# Mutations in a minibinder against L-threonylcarbamoyladenylate synthase

The target is L-threonylcarbamoyladenylate synthase from Rikenellaceae.

Target sequence: MDEIIKEAVEVLRRGGLILYPTDTVWGIGCDATNPEAVARIYDLKRSVNKKGMIILLDRVEKVGRYFRTVPDVAWDLMELTTSPLTLIMPDAVGVAENLIPEEGTLAVRVPDHEFCRRLIGRLGRPLVSTSANISGEATPTRFGEISAEIKGGVEFVVPASCEGNPTRTASSIMMIDGTGLFKVIR

Starting binder sequence: SLMGEFEKLRSKFLKVLSEIMERRGVKNKLHQLELFVIAVLLARYIVFKGMRELLAKAIKDAYENLEKVGFSLERAIEIHKEVIDKALN

Backbone model:
Amino acid sequence: MDEIIKEAVEVLRRGGLILYPTDTVWGIGCDATNPEAVARIYDLKRSVNKKGMIILLDRVEKVGRYFRTVPDVAWDLMELTTSPLTLIMPDAVGVAENLIPEEGTLAVRVPDHEFCRRLIGRLGRPLVSTSANISGEATPTRFGEISAEIKGGVEFVVPASCEGNPTRTASSIMMIDGTGLFKVIR
Amino acid sequence: SLMGEFEKLRSKFLKVLSEIMERRGVKNKLHQLELFVIAVLLARYIVFKGMRELLAKAIKDAYENLEKVGFSLERAIEIHKEVIDKALN
């Protein structure tokens, strides 16, 4: 695992793309601070709306680095969740500009996943995550469902042995406004 | 201090709520998360009296979210009333 993480980090630091497992489904990732790498993911997915991108962090404590304020309810949600949870929050900072839409919101998750935790911690930067499919096609739930086009479009494909025990189901999503009011999206 | 008061009450509310959810068969992870968050908001409401108008809006919105995901509002209120009763008595 250490050698796999070392190679993935080297690719990410050079602005490359990886295909990697998460606590939910496999994702396409890049350094979230690199706008050129982000644009490559949009191109690979043929994404017209520039939607479906989240950032992953290795620890809840780091969330405050990427939002001007984090409401108390957001900290509680992240601390208390026992299943994968994505929070959409306003006033995002410190990531590539093409990840932040005009309204200033950003989606974040802290995955309970050994490979992701180690990878993101060693990278020292937020990791972009989006489903491993061309936009409009079904989301792969297993490595073998990922198309050759997606596998061939990245610089490094993490071995499937790093998959662990994922949910194979998309995370819950909650949107939180600047006052701390929240809504369940799914 | 008020922060110390809040932390003690929060911890007790969460422990009592865990026991109640097990006894009442609340198994859905999203329902559990929402019930926990409301319990934390209730603890803040009790301790931070100067914040009550904002916290009441947050609590109301949290109950609406819980109802949206299929959990009875009446059942949720009963659970939280029991939490408060057991934690404070």

Every structure and every effect on binding described here is a computational prediction, not a measurement.

## Candidate 1: A58Q

A58, on the binder's third helix, only grazes L181 in a strand of the target. Replacing it with glutamine gives a large predicted loss, and the starting sequence remains the working design.

The mutant cannot be placed reliably on the target, so there are no new contacts to explain the result. All we can say is that the longer, polar side chain is poorly tolerated in this sequence.

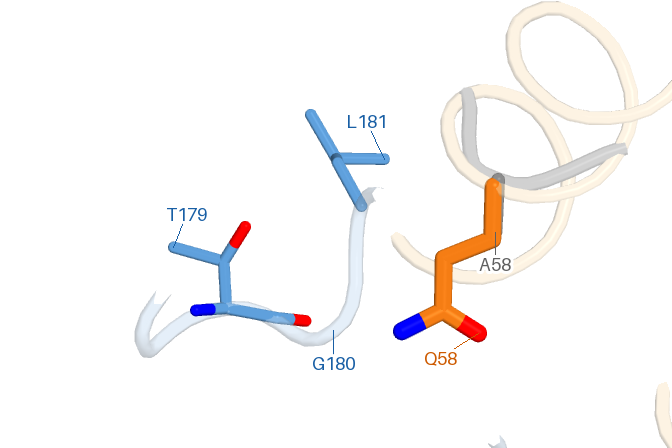
A58Q overlaid on the earlier design's pose, with the old side chain in gray, the new one in orange, and target residues T179, G180 and L181 in blue. Here and below, any dashes link polar atoms that lie close in one sampled model; some don't hold up in repeat predictions, and the text doesn't count them.

## Candidate 2: D61N

One turn along the same helix, D61 rests against target L181. The mutation to asparagine keeps the shape and removes the charge. This candidate ranks far higher and becomes the working design.

N61 still lies against L181 and now hydrogen-bonds to the backbone of target F182, although binder V37 loses its contact with F182. An amide can donate a hydrogen bond as well as accept one, whereas a carboxylate only accepts and is costly to strip of water. That probably makes asparagine the better partner for exposed strand backbone.

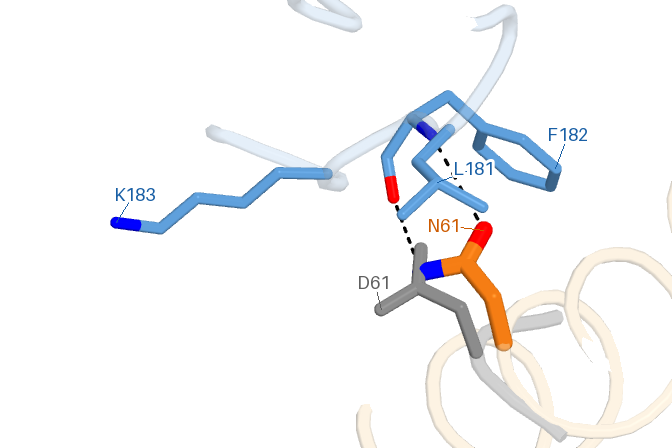
D61N with target residues L181, F182 and K183.

## Candidate 3: A58Q alongside N61

With N61 in place, binder A58 still makes only glancing contact with target L181, and it is again changed to glutamine. This time the result is a large predicted gain, and the working design becomes A58Q/D61N.

Q58 hydrogen-bonds to the backbone of target T179, in the loop leading into the strand. The same mutation thus has opposite effects depending on residue 61. One plausible reading is that N61 seats the helix against the strand, putting the glutamine where it can find a partner.

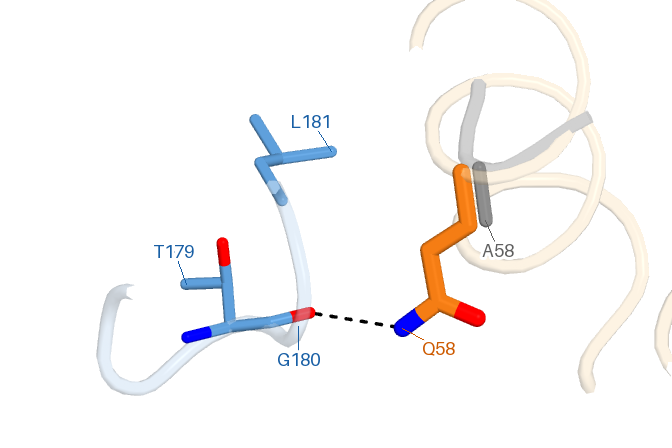
A58Q with target residues T179, G180 and L181.

## Candidate 4: R10A

R10, on the binder's first helix, forms a salt bridge with E79 on a target helix. Cutting it back to alanine is expected to hurt badly, so the arginine stays.

No dependable bound arrangement emerges for this mutant. Alanine has neither the reach nor the charge to pair with E79, which suggests that the salt bridge helps hold the binder against this acidic stretch.

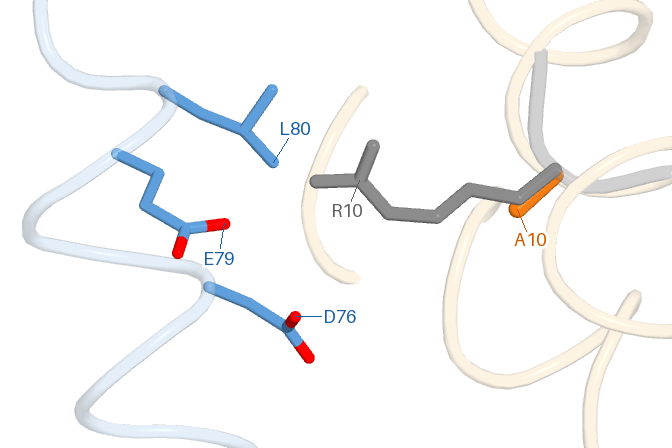
R10A overlaid on the earlier design's pose, with target residues D76, E79 and L80.

## Candidate 5: V37W

On the binder's second helix, V37 sits against target L77. Tryptophan in its place underperforms by a wide margin in silico, and the working design keeps valine.

W37 actually touches more of the target, reaching V73 and F182 as well as L77, but binder R44 stops packing against target D72. The indole may be too bulky for the space, shifting the helix at the expense of the fit farther along.

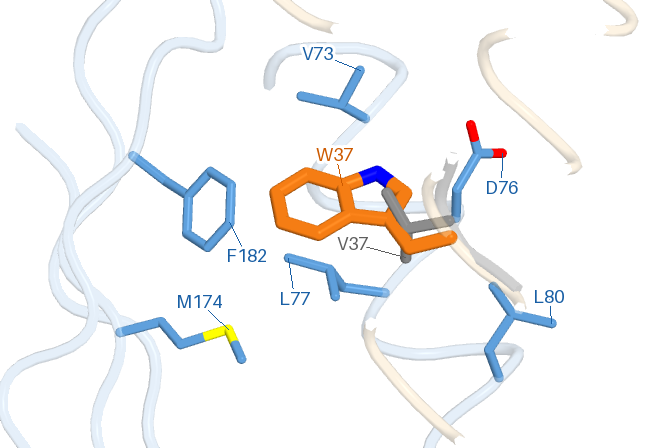
V37W among target residues V73, D76, L77, L80, M174 and F182.

## Candidate 6: K29E

Binder K29, early in the second helix, brushes the target loop at T82 and S83. Reversing its charge with glutamate leaves the ranking essentially unchanged, and the mutation is not kept.

E29 is just as loosely associated with the loop, whose uncharged side chains presumably have little preference for either sign. Elsewhere, binder N65 loses its hydrogen bond to the backbone of target V184, with no evident net cost.

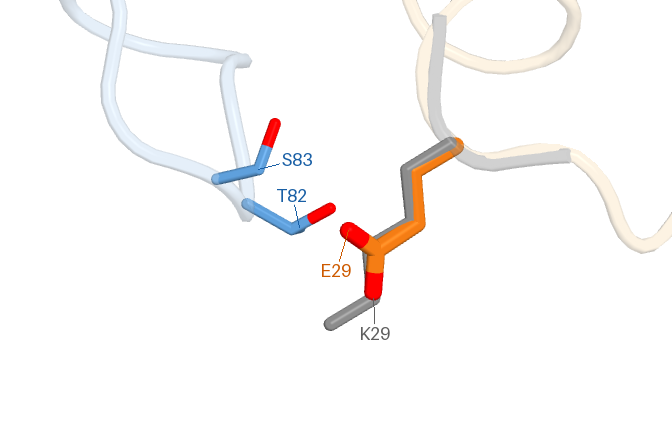
K29E beside target residues T82 and S83.

## Candidate 7: N65D

N65, on the binder's third helix, lies against target F182 and V184 and hydrogen-bonds to the backbone of both. With aspartate here, the candidate ranks far below the working design and is set aside.

Its position on the target is too uncertain to read contacts from. Since the two side chains are almost the same size, the likely causes are the lost hydrogen-bond donor and a negative charge next to backbone carbonyls. Position 61 shows the same preference for amide over acid.

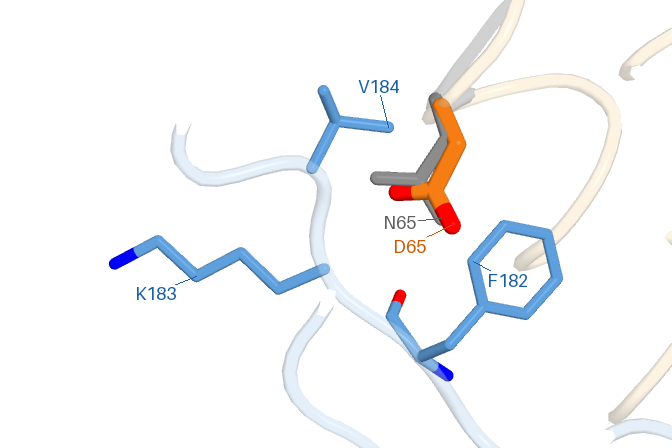
N65D overlaid on the earlier design's pose, with target residues F182, K183 and V184.

## Candidate 8: N65Y

The same asparagine, bridging the backbone of target F182 and V184, is now exchanged for tyrosine. The predicted loss is again large, and N65 is retained.

Here too the complex is poorly defined. Tyrosine can donate a hydrogen bond, but its hydroxyl sits at the far end of a rigid ring. Taken with the aspartate result, this suggests that the site needs both the compactness and the bonding pattern of asparagine.

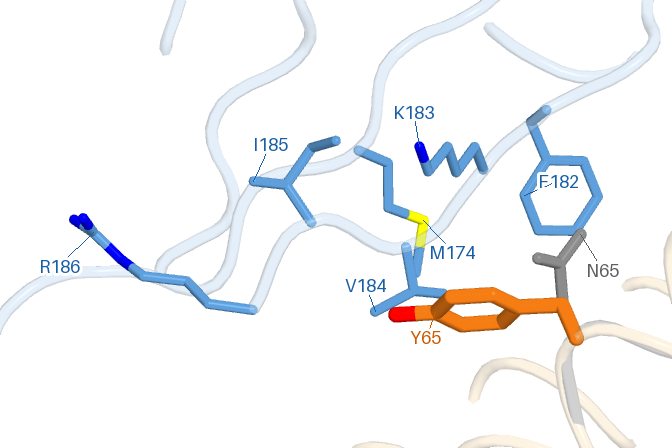
N65Y overlaid on the earlier design's pose, with target residues M174 and F182 through R186.

## Candidate 9: V40K

V40, on the binder's second helix, leans on target D76. Lysine would put a positive charge near that aspartate. In silico it underperforms severely, leaving the working design as it is.

The prediction offers no trustworthy placement, and hence no evidence of a new salt bridge. Binder R44, a turn away, already pairs with D76, so a lysine may add only crowding and a charge that is hard to accommodate.

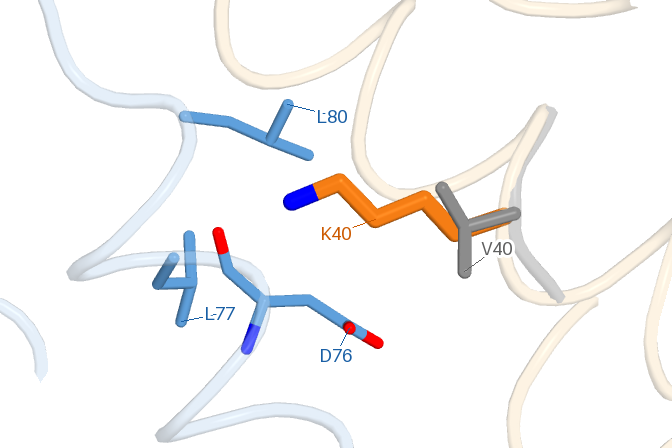
V40K overlaid on the earlier design's pose, with target residues D76, L77 and L80.

## Candidate 10: V40H

Histidine is next to replace V40 at its contact with target D76. This mutation is also expected to hurt greatly, and valine stays.

The mutant does not settle convincingly on the target. Histidine is mostly neutral, so charge alone is unlikely to account for both results at this position. Both replacements are larger and more polar than valine, which points to a tight space suited to a small nonpolar side chain.

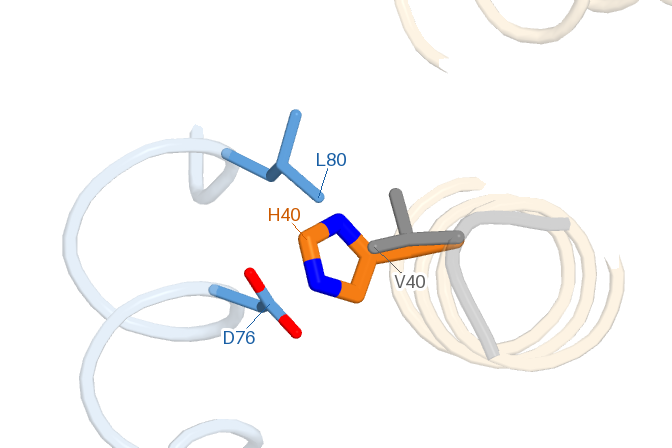
V40H overlaid on the earlier design's pose, with target residues D76 and L80.

## Candidate 11: E34L

E34, on the binder's second helix, skims target M174, F182 and V184. Changing it to leucine brings a predicted gain, and the working design is now E34L/A58Q/D61N.

L34 nestles against target F182, and binder N65 picks up a contact with target K183. M174, F182 and V184 form a hydrophobic patch with little to offer a carboxylate. Leucine probably helps by covering part of it with a nonpolar side chain of similar size.

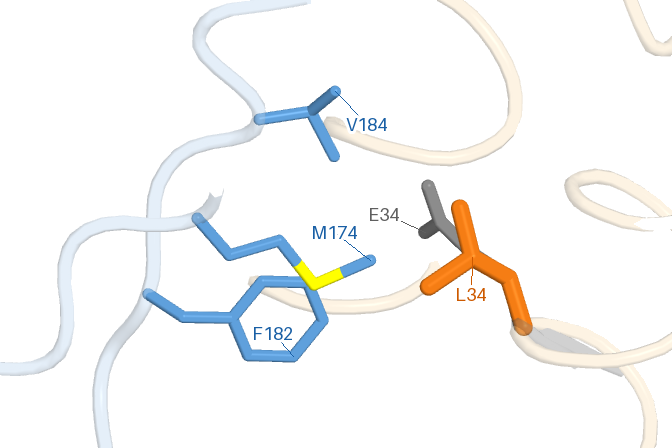
E34L with target residues M174, F182 and V184.

## Candidate 12: V69I

Binder V69, on the third helix, contacts target V184. Isoleucine lengthens it by one carbon. The candidate ranks about level with the working design and is not carried forward.

I69 meets V184 as the valine does and finds no new partner, so the extra carbon seems to have nothing useful to fill.

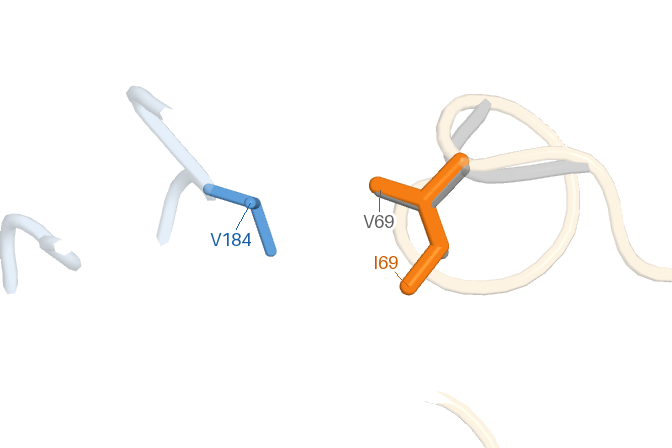
V69I beside target residue V184.

## Candidate 13: K29N

In the current working design, binder K29 rests on target S83. Substituting the shorter, neutral asparagine produces no appreciable predicted gain or loss, so lysine remains.

N29 keeps the contact with S83. Unlike the amides on the third helix, it makes no hydrogen bond to the target, which may be why it adds nothing.

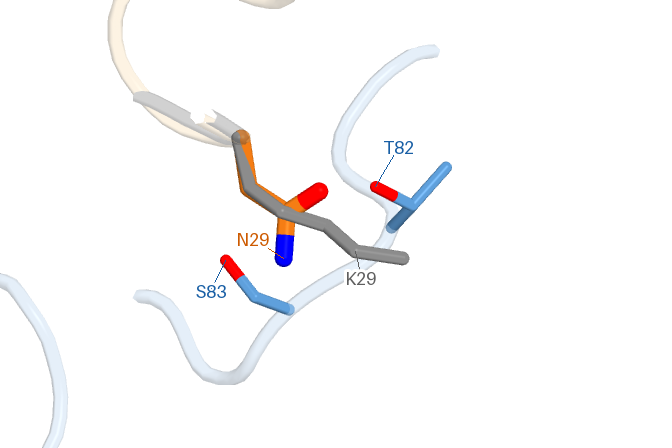
K29N beside target residues T82 and S83.

## Candidate 14: V69A

Binder V69, which touches target V184, is now trimmed to alanine. This is expected neither to help nor to hurt, and the working design is unchanged.

A69 has no persistent contact with the target. Since enlarging and shrinking the side chain are both neutral, this contact appears to be peripheral.

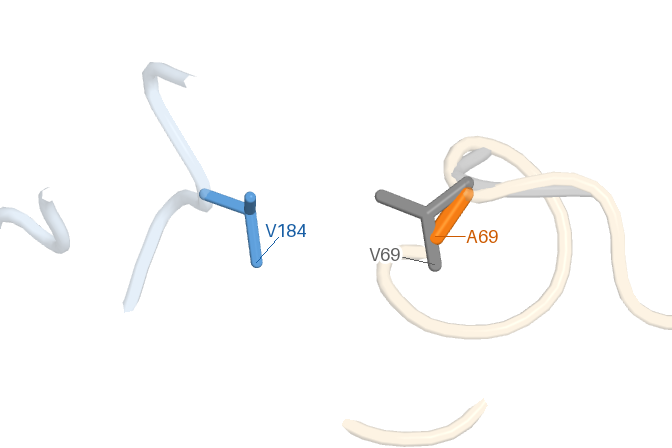
V69A with target residue V184.

## Candidate 15: K29L

Leucine replaces binder K29, putting a hydrophobic side chain where the lysine meets target S83. The two designs perform about equally in silico, and K29 is kept.

L29 makes only faint contact with target T82 and S83. Basic, acidic, amide and aliphatic side chains all fare alike here, suggesting that this position contributes little to the interface.

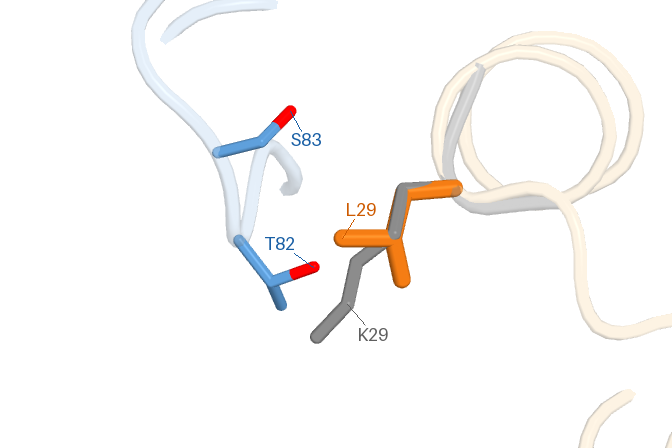
K29L beside target residues T82 and S83.

## The resulting design: E34L/A58Q/D61N

The best design of the series is candidate 11, which carries E34L/A58Q/D61N. It ranks far higher than the starting binder, and its interface is predicted with confidence.

Final binder sequence: SLMGEFEKLRSKFLKVLSEIMERRGVKNKLHQLLLFVIAVLLARYIVFKGMRELLAKQIKNAYENLEKVGFSLERAIEIHKEVIDKALN

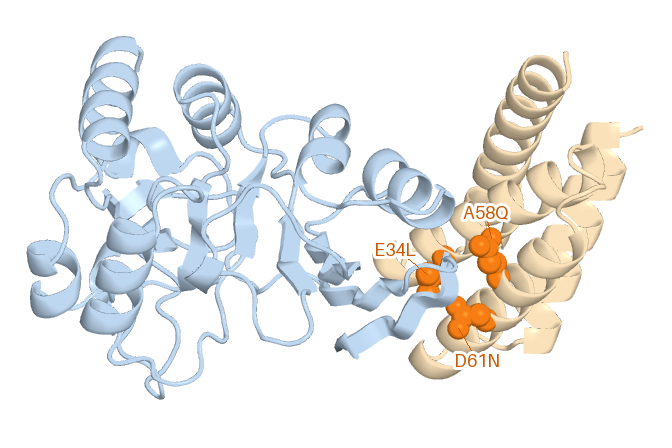
The whole final complex, with the target in pale blue, the binder in pale orange, and the side chains of E34L/A58Q/D61N as orange spheres.

## What this target wants from a binder

Along the target's loop and strand from T179 to V184, the predictions favor neutral amides that hydrogen-bond to backbone. Binder Q58 reaches T179, N61 reaches F182, and N65 spans F182 and V184. Aspartate is strongly disfavored at 61 and 65, as is tyrosine at 65. Glutamine at 58 is expected to help with asparagine at 61 but to hurt with aspartate there, so those positions are best judged together.

Against the target's helix and neighboring hydrophobic patch, the predictions favor modestly sized aliphatic side chains on the binder: leucine over glutamate at 34, facing target F182, and valine at 37 and 40, facing target L77 and D76. Tryptophan at 37 and lysine or histidine at 40 all bring large predicted losses. Binder L14, L33 and A62 add further nonpolar contacts in the model, though no mutation tests them.

The target's acidic residues are met by binder arginines. R10 pairs with E79, and removing it is expected to be very costly. R44 pairs with D72 and D76, although its contribution is not tested directly. Binder positions 29 and 69 tolerate every substitution tried and seem to offer little to gain. Overall, the predictions favor amides along the strand, compact nonpolar packing in the middle and arginines by the acidic helix, while avoiding extra bulk or charge in the closely packed center.